Scientist: The binder covers a surface of mixed strands, loops and helices on a rhodanese domain-containing protein from Undibacterium.

The target's sequence is MEHMNQTEQTEQTKQIVSVAEFMRELSSANPPAVIDVRRRPAFEADSLQVVGAVWLDPEQVTNWAPALTQQQNVVVYCIKGHEVGINCASALNEAGIAARYLEGGLEAYKQAGGMLARRAG

The starting minibinder is QIYFPDDYEVIGSNGEKITFRYNLDANSSESELIEEAKEVKEEIDEASKKNSGKNYSYKSLLRRLKRMIKVLLALLQ

How do they meet?

Colleague: The binder's first strand pairs with target L116 and R118, while its second helix runs across target P31, V51 and V54. All structures and binding outcomes here are computed, not measured. Each mutant is compared with the template, the best design so far.

Scientist: Take A47M with L61I. Binder A47 has no lasting target contact, and L61 rests on target M115.

Colleague: Predicted binding is essentially unchanged, so the template stays. M47 makes no contact and I61 still meets M115, suggesting that a similar hydrophobic side chain serves here.

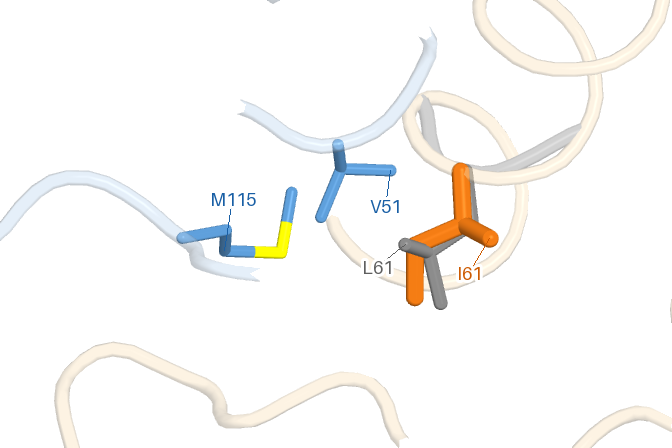
L61I near target V51 and M115, with the old side chain gray, the new one orange and target residues blue. The close-ups each come from a single predicted structure, whose polar contacts are dashed; a bond that most other predictions lack is treated as absent in the text.

Scientist: What about S52G, N55D, L61Q and R64L? Binder S52 and N55 lack contacts, L61 meets target M115, and R64 lies against target L26, P31 and V51, hydrogen-bonding to Y109 and the V51 backbone.

Colleague: This is a poorer predicted binder. L64 keeps the packing but cannot form those bonds, and polar Q61 only grazes M115. Either loss could matter.

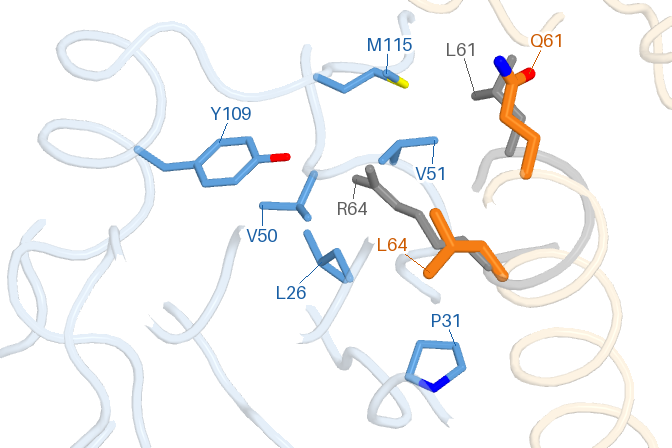
R64L and L61Q with target L26, P31, V51, Y109 and M115.

Scientist: And Y3W with V71I? Binder Y3 touches target F43 and R119, and V71 touches target V54.

Colleague: The prediction hardly moves. W3 keeps R119 but loses F43, while I71 adds target A33, L68 and Q71. The changes may offset each other.

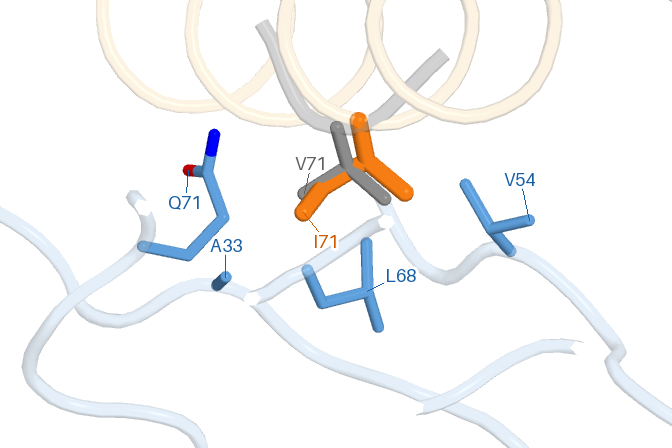
V71I among target A33, V54, L68 and Q71.

Scientist: Consider D6K, E39K, K41A and R67V. Only binder R67 has steady contacts, lying along target P31 to A33 and hydrogen-bonding to Q71 and the P31 and Q72 backbones.

Colleague: Predicted binding is improved, and this becomes the template. V67 touches just A33, and K6 brushes target A120. A compact hydrophobic residue may suit A33, and arginine's bonds appear dispensable, but no edit can be credited alone.

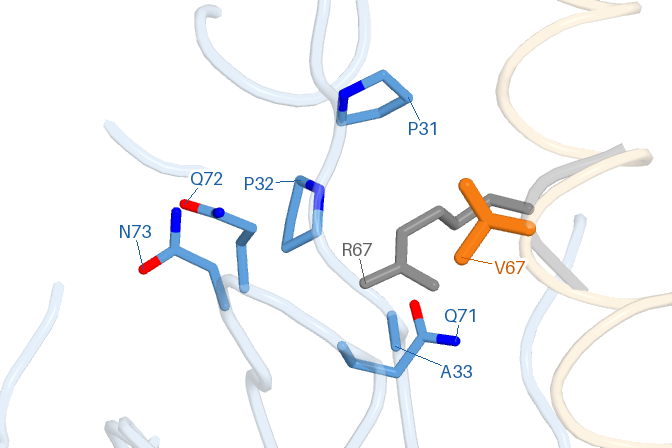
R67V beside target P31, P32, A33, Q71 and Q72.

Scientist: How about D7P and L72F? Binder D7 leans on target A120, and L72 on target V54.

Colleague: It is predicted to bind about as well. P7 skims A120 and F72 loses V54, so neither original contact seems essential in this template.

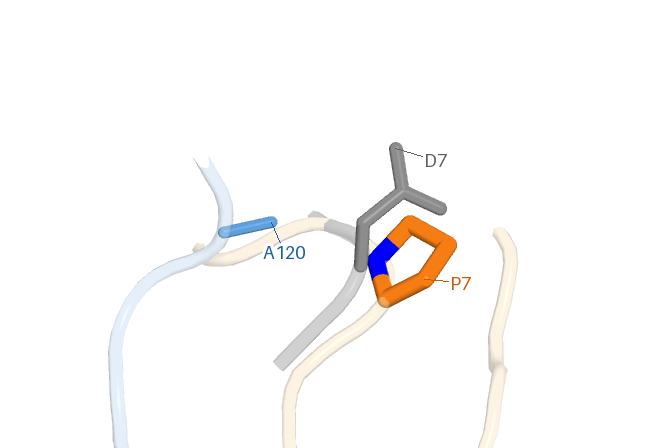
D7P next to target A120.

Scientist: V67Y with M68V? Binder V67 sits on target A33, and M68 on target G52.

Colleague: Predicted binding is sharply reduced, and no reliable bound arrangement emerges. Tyrosine might crowd the site, or valine might fall short of the surface glycine leaves exposed, but both are guesses.

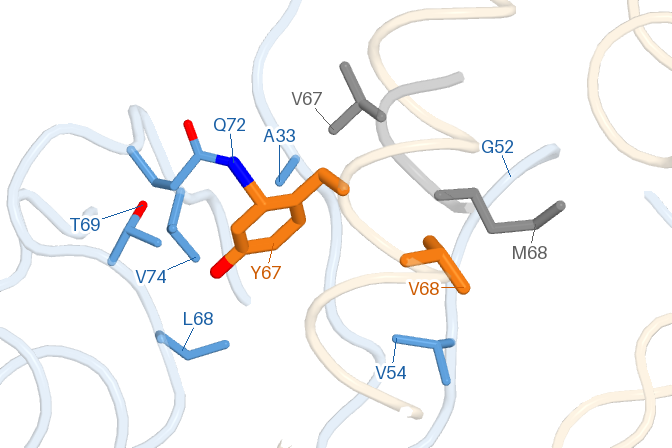
V67Y and M68V with target A33, G52 and V54.

Scientist: Then K6W and S60D? Binder K6 brushes target A120, and S60 lightly touches target L26 and S27.

Colleague: Neither gain nor loss is predicted. W6 finds no steady partner and D60 settles against S27. Both positions look tolerant.

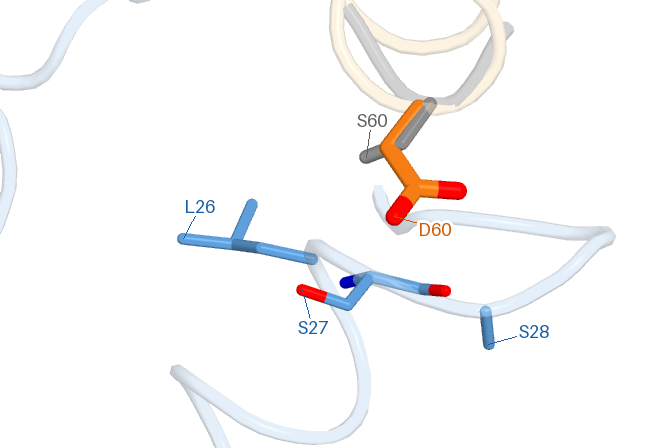
S60D near target L26, S27 and S28.

Scientist: What of I11L and A74R? Binder I11 pairs backbones with target L116, and A74 touches target A67.

Colleague: Predicted binding stays level. L11 loses that pairing and just reaches target R118, while R74 keeps A67 and hydrogen-bonds to target Q70, possibly compensating.

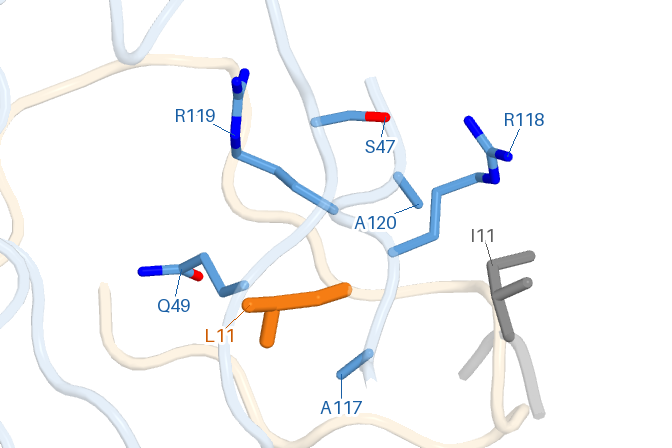
I11L near target A117, R118 and R119, with the old binder overlaid on the new pose.

Scientist: Take Y8V with G12L. Binder Y8 hydrogen-bonds to target Q49 and lies against A117 and R119; G12 has no steady contact.

Colleague: This mutant is predicted to bind better and takes over as the template. V8 retains only A117, and L12 reaches target M115. Valine favors strands and leucine adds hydrophobic contact, so either might help.

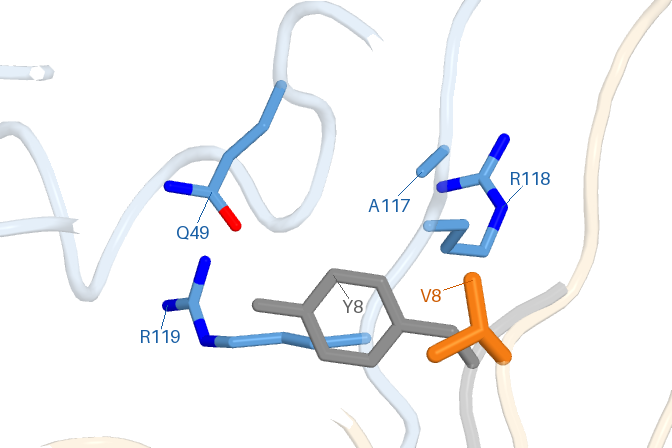
Y8V with target Q49, A117 and R119.

Scientist: Q1Y and R63L? Binder Q1 grazes target W55, and R63 lies over target A29 and P31.

Colleague: It is predicted to bind worse. Y1 lightly touches target R40, W55 and L56, and L63 keeps both of arginine's partners. The contacts don't explain the drop.

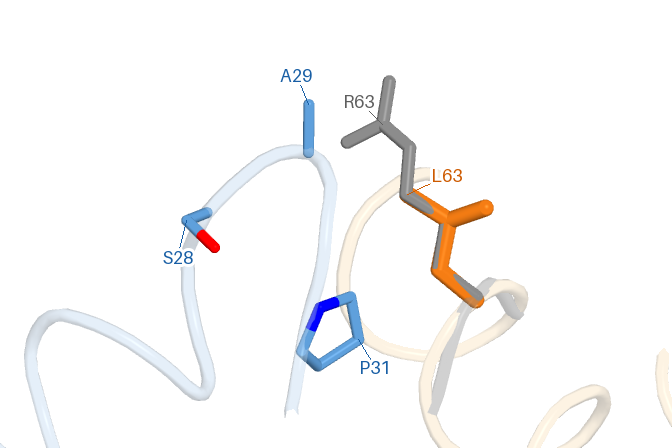
R63L beside target S28, A29 and P31.

Scientist: And N14D with A37L? Neither binder residue has a lasting target contact.

Colleague: Predicted binding is reduced. The new residues make none either, but the second helix loses touch with target S27, A67 and L68 while gaining bonds elsewhere. The effect is presumably indirect.

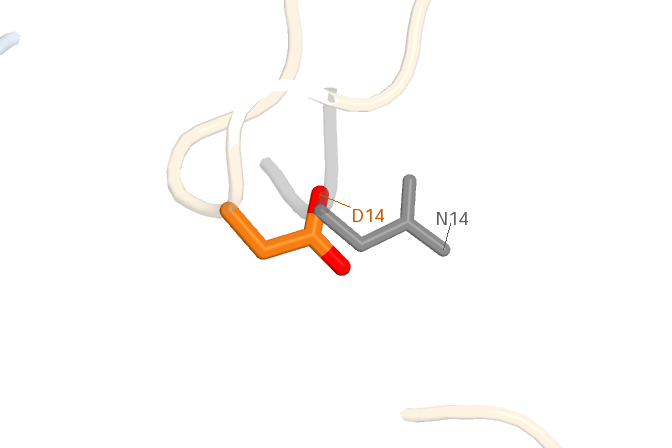
N14D, with the old binder overlaid on the new pose and no target residue near enough to draw.

Scientist: How do D7S and S57E fare? Binder D7 skims target R118 and A120, and S57 has no steady partner.

Colleague: They give a better predicted binder, which is now the template. S7 forms a backbone hydrogen bond with A120, and E57 rests against target M115. Longer strand pairing and glutamate's greater reach are both plausible reasons.

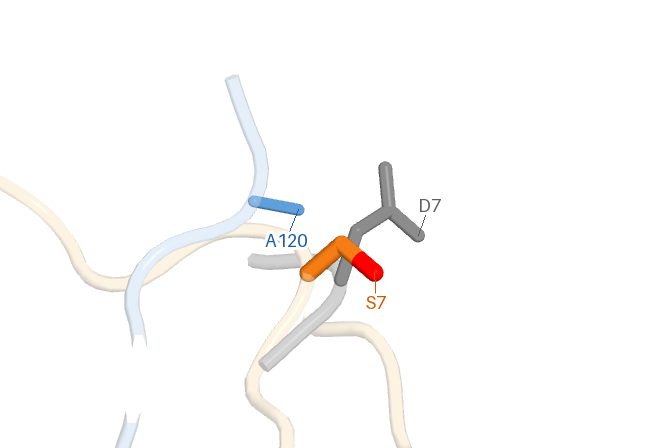
D7S next to target A120.

Scientist: Consider S7A, R63E, K70R and L72Y. Binder S7 pairs with target A120, R63 covers target A29 and P31, K70 grazes target Q71, and L72 meets target V54.

Colleague: The mutant is predicted to bind far worse. A7, R70 and Y72 keep those contacts, but E63 loses A29, and binder E57 leaves target M115. Both mutants replacing R63 decline, hinting that its length or charge matters, though neither isolates it.

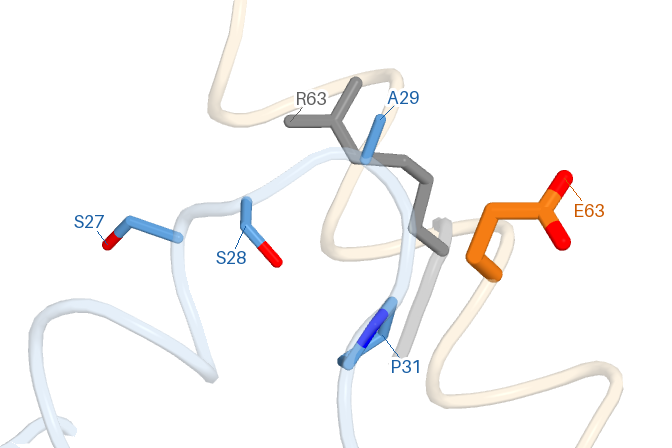
R63E beside target A29 and P31.

Scientist: What about L61V with L72Y? Binder L61 now only brushes target V51 and M115, and L72 rests on target V54.

Colleague: Predicted binding is reduced. V61 sits against both partners and Y72 keeps V54, but binder R64 loses its hydrogen bonds to target V51 and Y109. Valine, which suits helices poorly, may unsettle this one, or tyrosine may contribute.

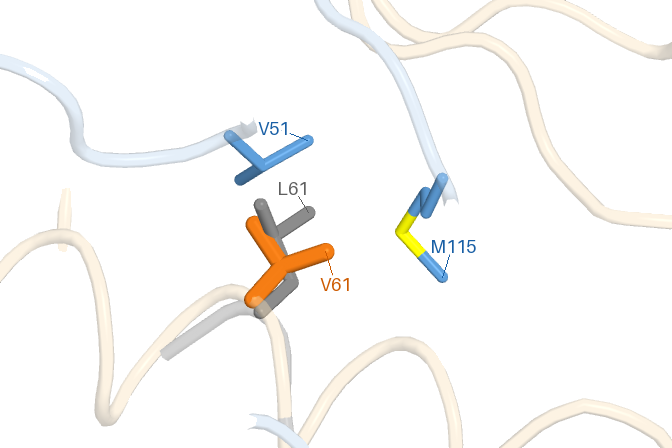
L61V with target V51 and M115.

Scientist: And R64Q with L72Y? Binder R64 has its packing and its bonds to target V51 and Y109, and L72 touches target V54.

Colleague: That is a much poorer predicted binder. Both new residues keep the packing, but Q64 makes neither bond, and binder E9 loses its salt bridge to target R118. As with leucine, the shorter side chain probably cannot replace arginine, although Y72 features in several declines.

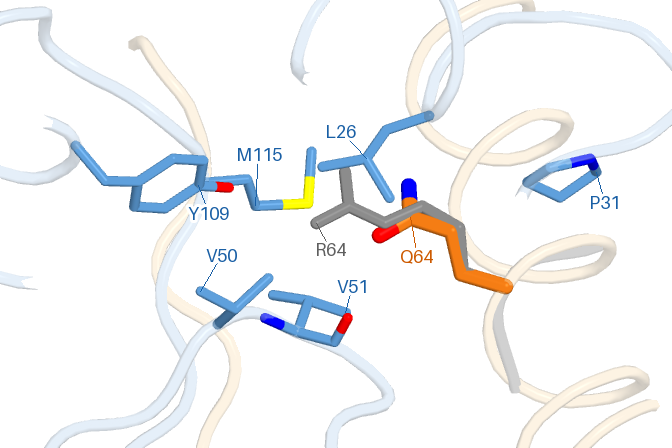
R64Q among target L26, P31, V51 and Y109.

Scientist: Take S7L, E9L, E57S and L72F. Binder S7 and E9 pair backbones with target A120 and R118, and E9 adds the salt bridge. Binder E57 and L72 touch target M115 and V54.

Colleague: Predicted binding is greatly reduced. L7 touches A120 without the bond, L9 keeps its pairing but has no charge for R118, and S57 and F72 lose contact. L72F was tolerated earlier, so suspicion leans toward the others.

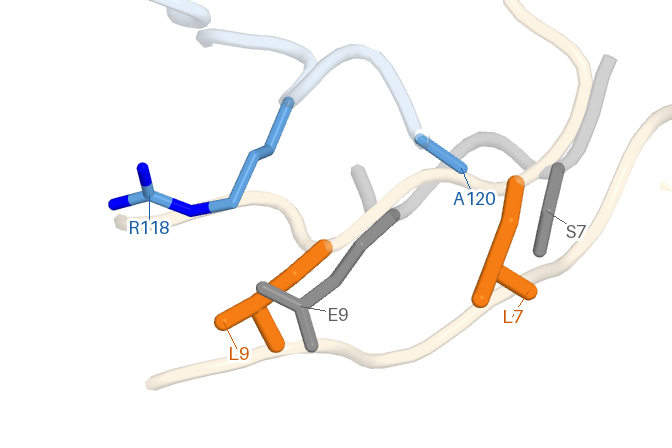
E9L and S7L with target R118 and A120.

Scientist: What of I11V, L61F, V71L and A74L? Binder I11 pairs with target L116, L61 brushes target V51 and M115, V71 meets target V54 and Q71, and A74 grazes target A67.

Colleague: It is predicted to bind much worse. V11 loses its pairing, F61 presses on V51 and M115, L71 keeps only V54, and L74 skims A67 and Q71. Since the I11L mutant lost that pairing without penalty, added bulk along the helix may be responsible.

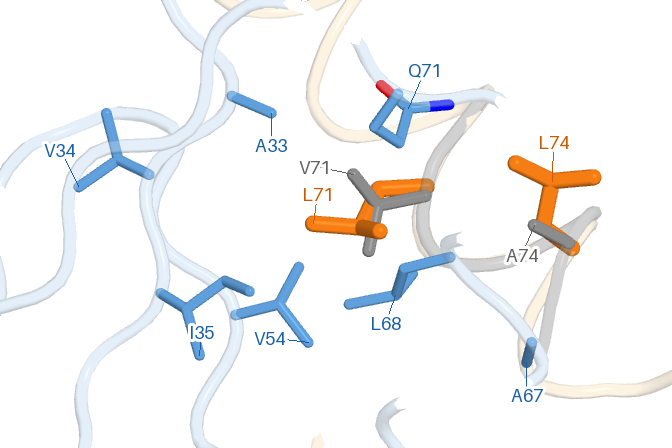
V71L and A74L near target V54, A67 and Q71.

Scientist: Which design comes out best?

Colleague: The template carrying D6K, D7S, Y8V, G12L, E39K, K41A, S57E and R67V. It is a far better predicted binder than the start, with a confidently modelled interface.

Its sequence is QIYFPKSVEVILSNGEKITFRYNLDANSSESELIEEAKKVAEEIDEASKKNSGKNYEYKSLLRRLKVMIKVLLALLQ

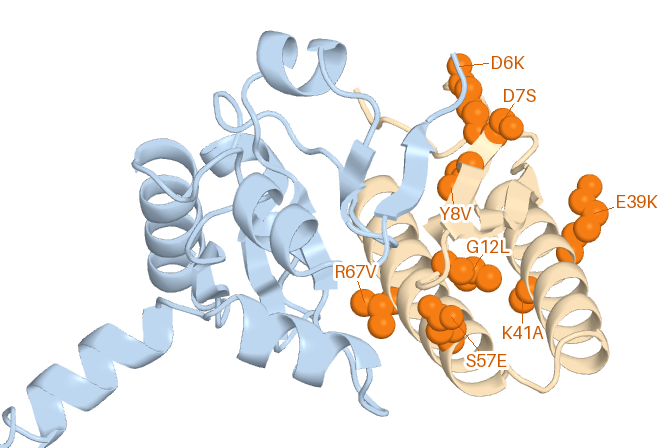
The final complex, target pale blue and binder pale orange, with side chains changed from the start as orange spheres.

Scientist: So what does this target want from a binder?

Colleague: The predictions favor a strand whose backbone at binder positions 7, 9 and 11 pairs with target A120, R118 and L116. Serine suits 7, glutamate at 9 complements R118, and valine at 10 covers target V51 and M115.

On the binder's helix, they favor glutamate at 57 and leucine or isoleucine at 61 near target M115, arginine at 63 over target A29 and P31, and arginine at 64 reaching target V51 and Y109. Hydrophobic binder residues follow: V67 on target A33, M68 on target G52, V71 and L72 on target V54, and L75 on target L56 and L68.

They argue against replacing binder R63 or R64, removing E9's charge, placing tyrosine at 72, or adding bulk at 61 or 67. Every mutant combines edits, so these preferences for individual positions remain inferences.